Reading the interface between a minibinder and a phosphoesterase

The starting design is a 66-residue minibinder with three helices, set against a phosphoesterase from Bacillota.

Target sequence: MRIIVASDSHGHNEILDTIYDQHPEASLFLHCGDLCDDPRNYPNWLFVLGNNDFWGEFPNRRILSVGTHRLFMEHSHRCSFFHREDDLVRLAKGHACDIVCFGHTHRSYIEKRKGVFLLNPGSTWMSRDGNPPSYAILDVDTSISAQIVFLDQ

Starting binder sequence: QEEETDVEPYVQARAFLPLLVKFIAELDEDALWRELERNGSPKTQEIARKRYEHYLRRERRRRRRR

Predicted starting complex, target first:
């Protein structure tokens, strides 16, 4: 199954429809928080609450079963500044999840840590690591793989 | 708030909209909606209708810009 993961669009949200149209092969579209708009305006995407989300109803986290894998989805703004990834691994294992999709940092990130696949797609609006804005493609089959897609200006 | 999310309605609704768009012009849109009503869960139907309404709003905006 191909899953598109975006995050931290911060009200610059037309890109979400553009990404959706560009991926007819993808089955799910996940946004890891800080939409900064009403999620009902973007029915193609599944959302979680970011620290700048004030409109509409957002779950704090989502747990998705994808084939034999379980995906934990959370913005991560309540995780430790210094131990964010270890906090996310602990949370994922506590929910029997082997995949984590998160946001908040505006930094794209892919790592497998202690049996948990960690993915941050970066921000579709503004990166904090000198790279262009980004989203991710997550492929979940027997194995898990991901790639960061940079948005050209 | 923790939420277990059943992905199947979202996956099913994703497959439906391209078919509907393909058949809008001159084919039987009502037959596609009737098939969804027979074989889709209430949640799949809800998602598909919201996504179709969103698609129509986007199409109206594109046409006005031309």
């Amino acid at each position: 199954m191909r899953i598109i993961v975006a995050s931290d669009s911060h009200g610059h949200n037309e890109i979400l429809d553009t990404i959706y149209d560009q991926h007819p092969e993808a089955s799910l579209f996940l946004h890891c928080g800080d939409l900064c708009d009403d999620p009902r305006n973007y029915p193609n995407w599944l959302f979680v609450l970011g620290n700048n989300d004030f409109w509409g109803e957002f779950p704090n986290r989502r747990i998705l079963s994808v084939g034999t894998h379980r995906l934990f989805m959370e913005h991560s703004h309540r995780c430790s500044f210094f131990h964010r990834e270890d906090d996310l691994v602990r949370l994922a294992k506590g929910h029997a999840c082997d995949i984590v999709c998160f946001g908040h940092t505006h930094r794209s990130y892919i790592e497998k840590r202690k049996g948990v696949f960690l993915l941050n797609p970066g921000s579709t609006w503004m990166s904090r690591d000198g790279n262009p804005p980004s989203y991710a493609i997550l492929d979940v089959d027997t194995s898990i793989s991901a790639q960061i897609v940079f948005l050209d200006q | 708030q923790e939420e277990e999310t059943d992905v199947e309605p979202y996956v099913q609704a994703r497959a439906f909209l391209p078919l509907l768009v393909k058949f809008i012009a001159e084919l039987d849109e009502d037959a596609l909606w009737r098939e969804l009503e027979r074989n889709g869960s209430p949640k799949t139907q809800e998602i598909a209708r919201k996504r179709y309404e969103h698609y129509l709003r986007r199409e109206r905006r594109r046409r006005r810009r031309r």

The binder's acidic opening loop runs along target R61 to L64, pairing backbone to backbone. Helix 1 lies over target Y20, S27, L28, F29 and L46, while helix 3 meets target P43 and N44 and the acidic D17 and D21.

Every structure and binding effect described here is predicted by computation, not measured. Each round edits the reference, meaning the best design so far, and is compared with it.

Q: Is the target predicted to be bound less tightly after V7→I and L36→F?

A: No, more tightly, and this becomes the reference. In helix 1, V7 rests on target L28 and L64; the larger I7 also reaches M1, though binder V11 loses touch with L28. Position 36, in helix 2, makes no lasting target contact either way. Better filling of a hydrophobic patch is plausible, but the edits share the credit.

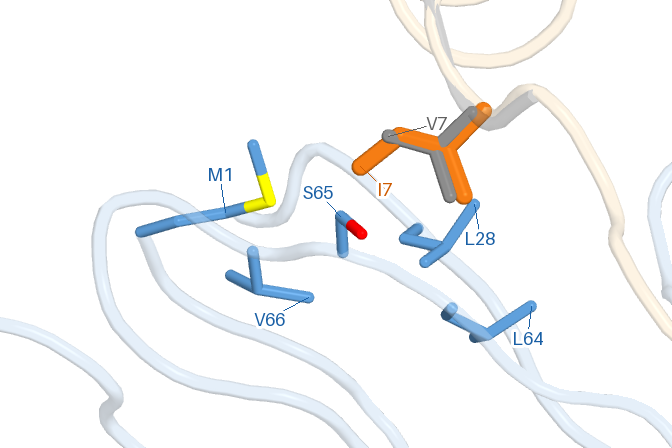
V7→I beside target M1, L28 and L64, with the old side chain gray, the new one orange and target residues blue. Throughout, dashed lines are the polar contacts of just the one model drawn; the discussion ignores those that don't recur across predictions.

Q: If V11→A and R61→T went into the binder, would the modelled complex be more or less stable?

A: Less stable. V11, in helix 1, sits against target S27, which the shorter alanine only grazes. Binder position 61, in helix 3, stays clear of the target. Lost packing may be the cause, and it is not offset by a new hydrogen bond from binder R51 to the target N44 backbone.

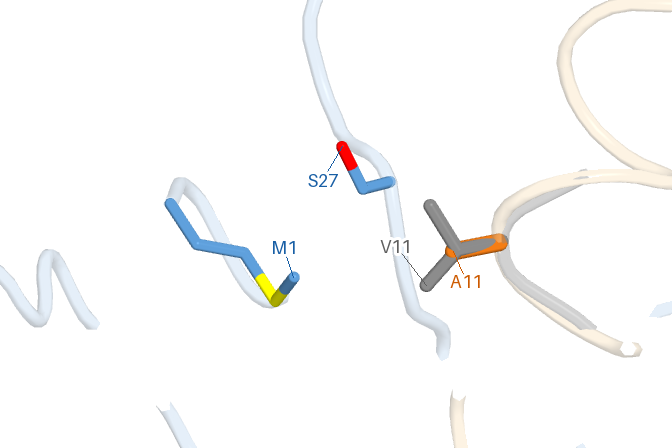
V11→A with target M1 and S27.

Q: Do R14→V and H54→W strengthen the binder's predicted hold on the target?

A: No, it gets far weaker, and no reliable placement emerges. R14, in helix 1, hydrogen-bonds to target Y20 and the backbone of Y20, H23 and A26, while lying against Y20, S27 and F29. H54, in helix 3, hydrogen-bonds to target D17 and the N41 backbone. Valine has no polar group and tryptophan is much bulkier than histidine, so either could be responsible.

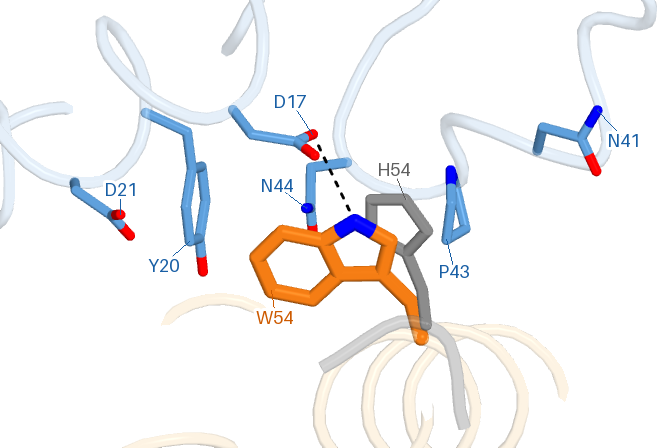
H54→W with target D17, N41, P43 and their neighbours.

Q: Briefly: R14→H and predicted binding?

A: Impairs it. Histidine keeps the packing and the hydrogen bonds to the target Y20 side chain and A26 backbone, but loses those to the Y20 and H23 backbone. The site seems to suit arginine's reach and its fan of hydrogen-bond donors.

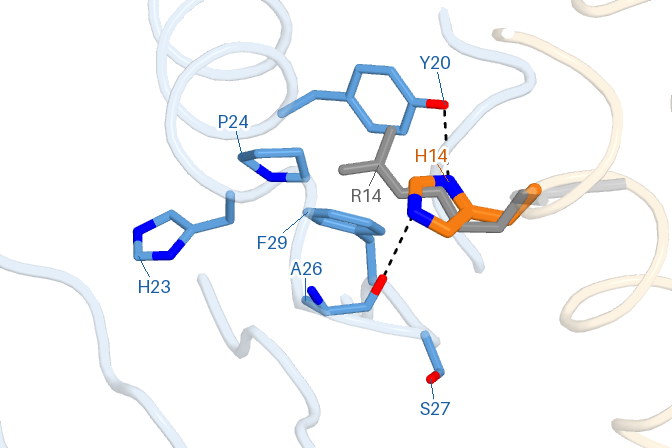
R14→H among target Y20, H23, A26, S27 and F29.

Q: Will the target be bound less tightly in the model after E3→A and R58→E?

A: Yes, less tightly. In the opening loop, A3 keeps its backbone pairing with target I63 but gives up E3's salt bridge to target R61. In helix 3, R58's salt bridges to target D17 and D21 give way to an acid beside D17, and binder R65 loses its bridge to target E14. Repulsion is a likely contributor, though the edits are not separated.

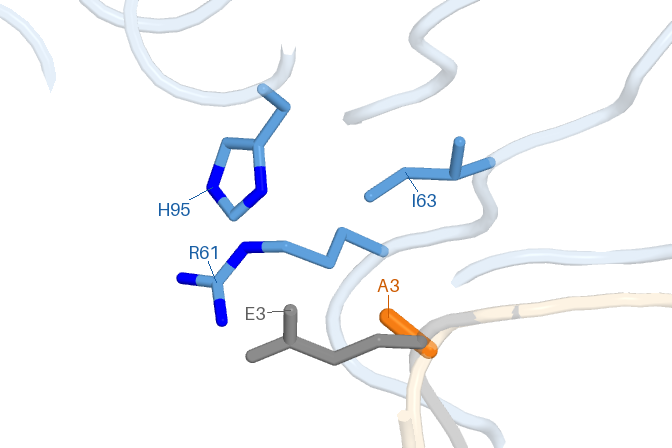
E3→A with target R61, I63 and H95.

Q: With E26→R in the binder, would the predicted complex be more or less stable?

A: About equally stable, so the reference stays. Neither side chain at this loop position engages the target, which probably explains why the charge reversal is tolerated. Binder R62 loses its salt bridge to target D21 at no evident cost.

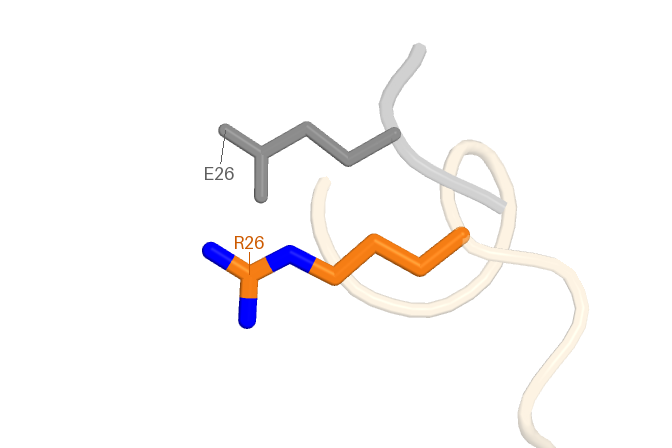
E26→R, with no target residue near enough to draw.

Q: Is T5→Q expected to strengthen the binder's grip?

A: No, predicted binding gets weaker. Both residues, in the opening loop, hydrogen-bond to target R62 and pair with the I63 backbone, but only threonine nestles against L64. Its compact branch and methyl group apparently suit that leucine better than a long polar chain.

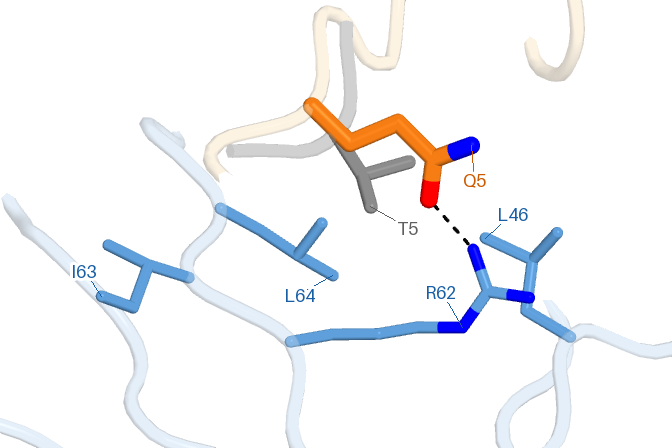
T5→Q with target L46, R62, I63 and L64.

Q: In short, what does R51→Y do to computed binding?

A: Impairs it. Tyrosine at this helix 3 position still covers target P43 and N44, and binder H54 gains contact with target Y42, but arginine's hydrogen bond to the P43 backbone disappears. Covering this loop seems to be worth less than also bonding to it.

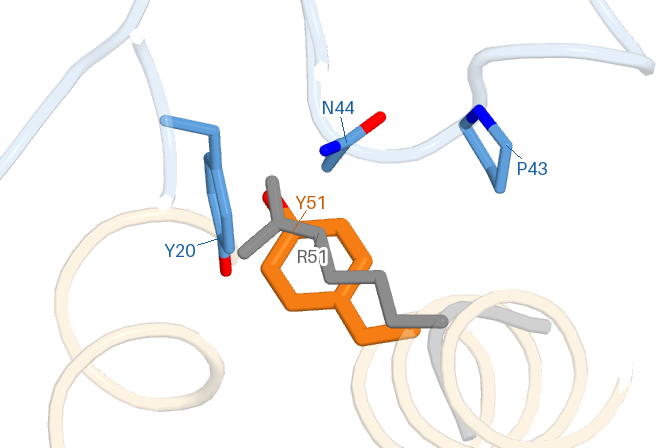
R51→Y with target Y20, P43 and N44.

Q: Is the target predicted to be held less tightly after H54→M?

A: Yes, far less tightly, with no dependable binding arrangement. H54 fits against target D17 and P43 and hydrogen-bonds to D17 and the N41 backbone. Methionine is similar in size but cannot donate a hydrogen bond from its side chain. This lone edit suggests that the polar ring is an anchor.

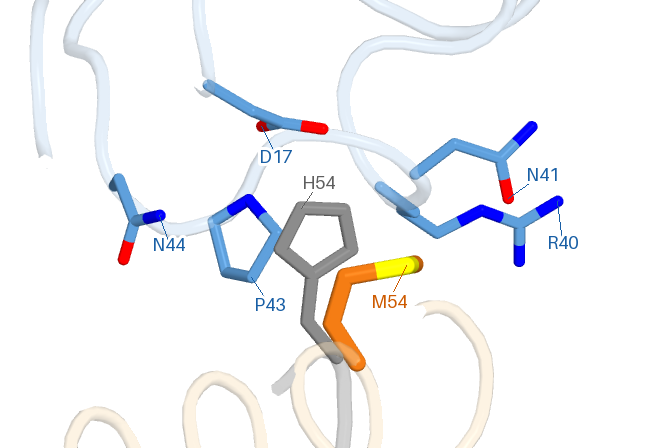
H54→M with target D17, N41, P43 and nearby residues.

Q: If E3→L went in, would the modelled complex be more or less stable?

A: About equally stable, and the edit is not kept. Leucine loses the salt bridge to target R61 but still leans on that residue and pairs with the I63 backbone. The charge here looks dispensable, which points toward R58→E as the costlier edit in round 5.

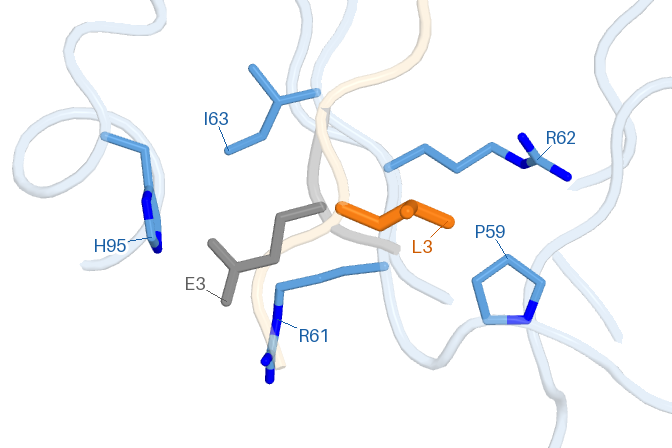
E3→L with target R61, I63, H95 and their neighbours.

Q: Does P18→V strengthen the predicted hold on the target?

A: Yes, greatly, and this becomes the reference. P18, in helix 1, has no persistent target contact, whereas valine settles against target P24. Binder R51 also gains a hydrogen bond to the target N44 backbone. Beyond adding hydrophobic contact, valine restores the backbone NH that proline lacks, which may steady the helix carrying R14.

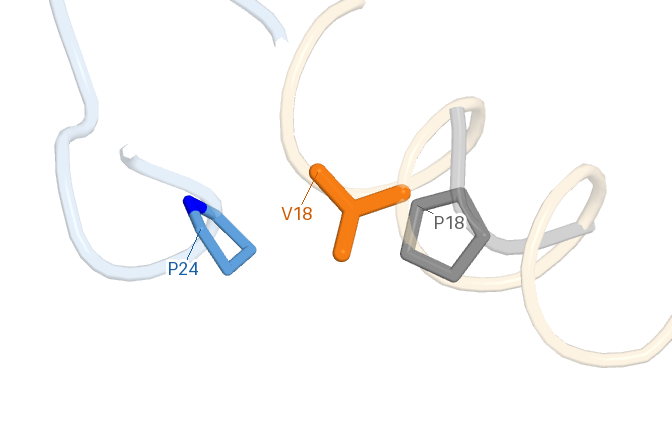
P18→V beside target P24.

Q: Briefly: R14→L with H54→L, and predicted binding?

A: They impair it severely, leaving the binder's position uncertain. Leucine side chains can replace neither R14's hydrogen bonds around target Y20, H23 and A26 nor H54's to D17. As in round 3, nonpolar bulk seems a poor substitute, though the blame cannot be divided.

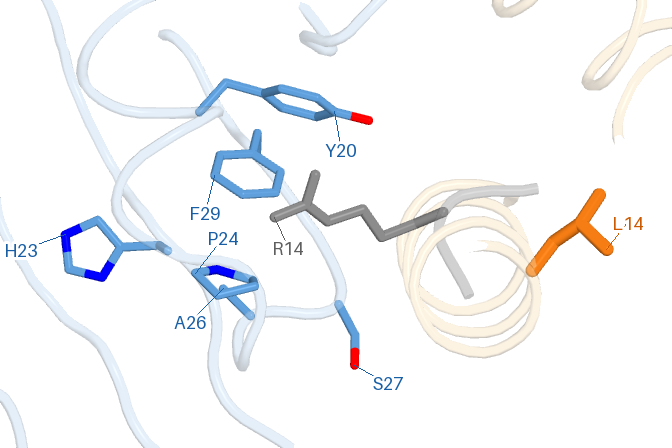
R14→L, with the variant laid onto the earlier design's pose, near target Y20, H23, A26 and F29.

Q: Will the modelled binder hold the target less tightly after E2→K and R14→E?

A: Yes, far less tightly, and again no trustworthy placement is found. E2, in the opening loop, forms a salt bridge with target R61, which lysine would be expected to repel. Glutamate at 14 would offer acceptors to backbone oxygens that need donors. Either reversal could contribute.

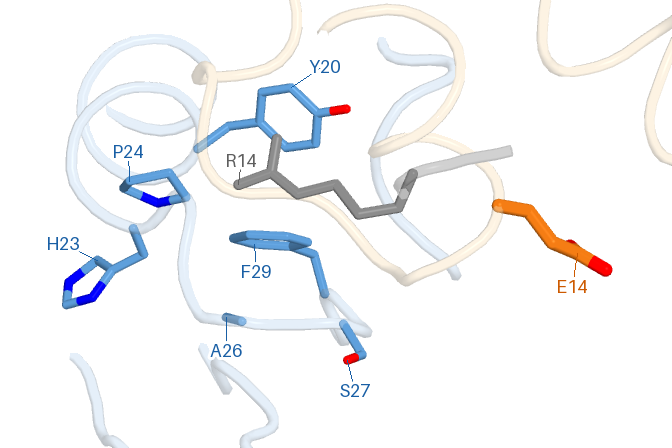
R14→E, with the variant overlaid on the earlier design's pose, near target Y20, H23, A26 and S27.

Q: With R14→N and R51→N, would the predicted complex be more or less stable?

A: Much less stable. N14 still hydrogen-bonds to target Y20, but trades the Y20, H23 and A26 backbone bonds for bonding to the S27 backbone. N51 holds target N44 and lets go of P43. Binder L17 and K50 pick up target Y20 and P43 respectively, while binder V11 leaves M1. Asparagine is polar but probably too short to stand in for arginine.

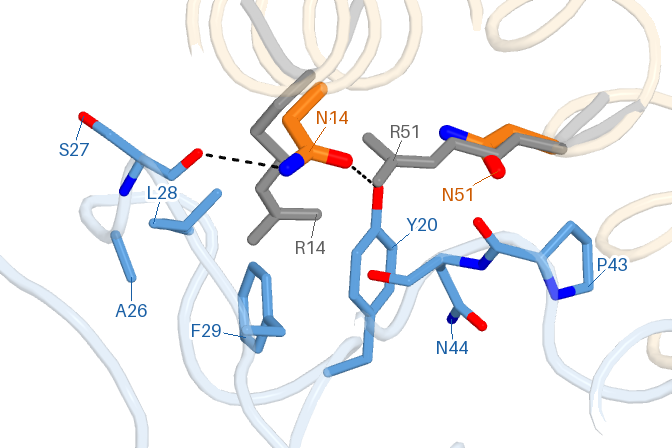
R14→N and R51→N with target Y20, S27, F29, P43 and N44.

Q: Do E4→Q and V11→F strengthen computed binding?

A: No, it gets weaker. In the opening loop, Q4 exchanges E4's salt bridge to target R70 for packing and a hydrogen bond at I63. F11 touches target M1 and S27 just as valine does, but binder I7 loses target L28 and R14 loses its bond to the Y20 backbone. The missing charge, a ring nudging helix 1, or both could explain it.

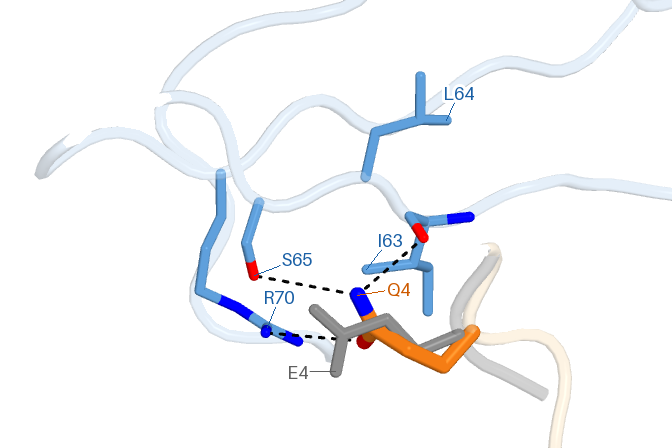
E4→Q with target I63, L64, S65 and R70.

Q: In short, what do E3→Y and A25→G do to predicted binding?

A: They improve it, and this becomes the reference. In the preceding reference, E3 only brushes target I63. Tyrosine spreads across target R61, I63 and H95, hydrogen-bonds to R61 and pairs with the I63 backbone. Loop position 25 stays off the target. A broad ring with a polar tip may offer more than leucine does, but glycine's share is unknown.

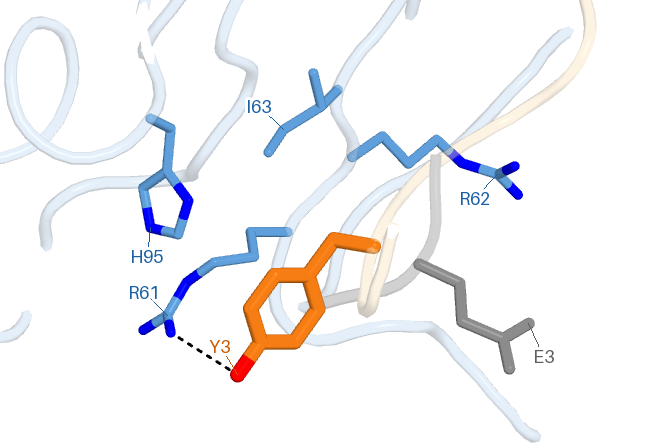
E3→Y with target R61, R62, I63 and H95.

Q: Is the target predicted to be bound less tightly after R58→K?

A: No, about equally tightly, so R58 stays. Lysine loses the salt bridge to target D17 but still lies against it and keeps the bridge to D21. Positive charge appears to matter more here than its exact shape.

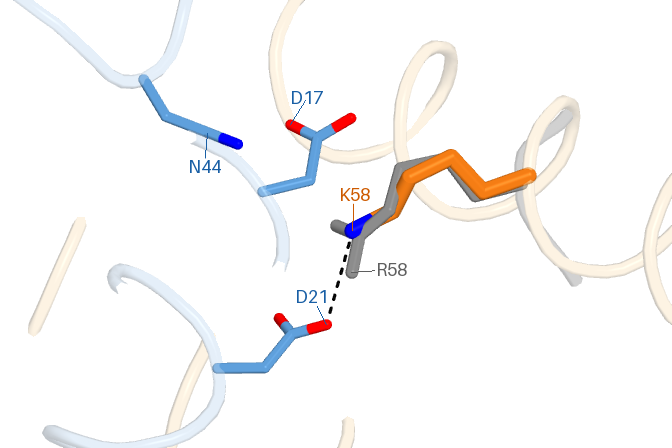
R58→K with target D17, D21 and N44.

The best design overall comes from round 16. It carries E3→Y, V7→I, P18→V, A25→G and L36→F, and is predicted to bind far better than the start, with a confidently modelled interface.

Final binder sequence: QEYETDIEPYVQARAFLVLLVKFIGELDEDALWREFERNGSPKTQEIARKRYEHYLRRERRRRRRR

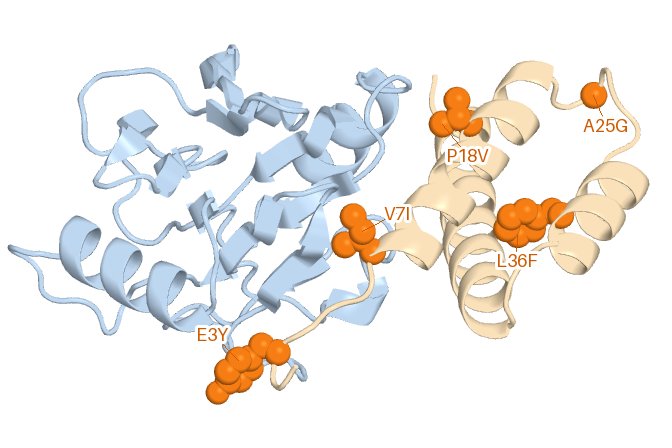
The final complex, with the target pale blue, the binder pale orange and side chains that differ from the start as orange spheres.

The predictions favor a binder anchored by long or ring-shaped hydrogen-bond donors: R14 against target Y20 and its adjoining backbone, H54 at target D17, and R51 along target P43 and N44. Binder position 58 suits arginine or lysine, facing the acidic D17 and D21.

Around these anchors, they favor modest, branched side chains: binder T5 on target L64, I7 on M1, L28 and L64, V11 on M1 and S27, and especially V18 on P24. In the opening loop they lean toward Y3 across target R61, I63 and H95, and E4 opposite R70, although positions 3, 4, 7 and 11 owe that support to paired edits.

They argue against shortening R14, making positions 14 or 54 nonpolar, putting tyrosine at 51 or glutamine at 5, and leaving proline at 18. Less certainly, they discourage an acid at 58 and a much smaller or larger side chain at 11.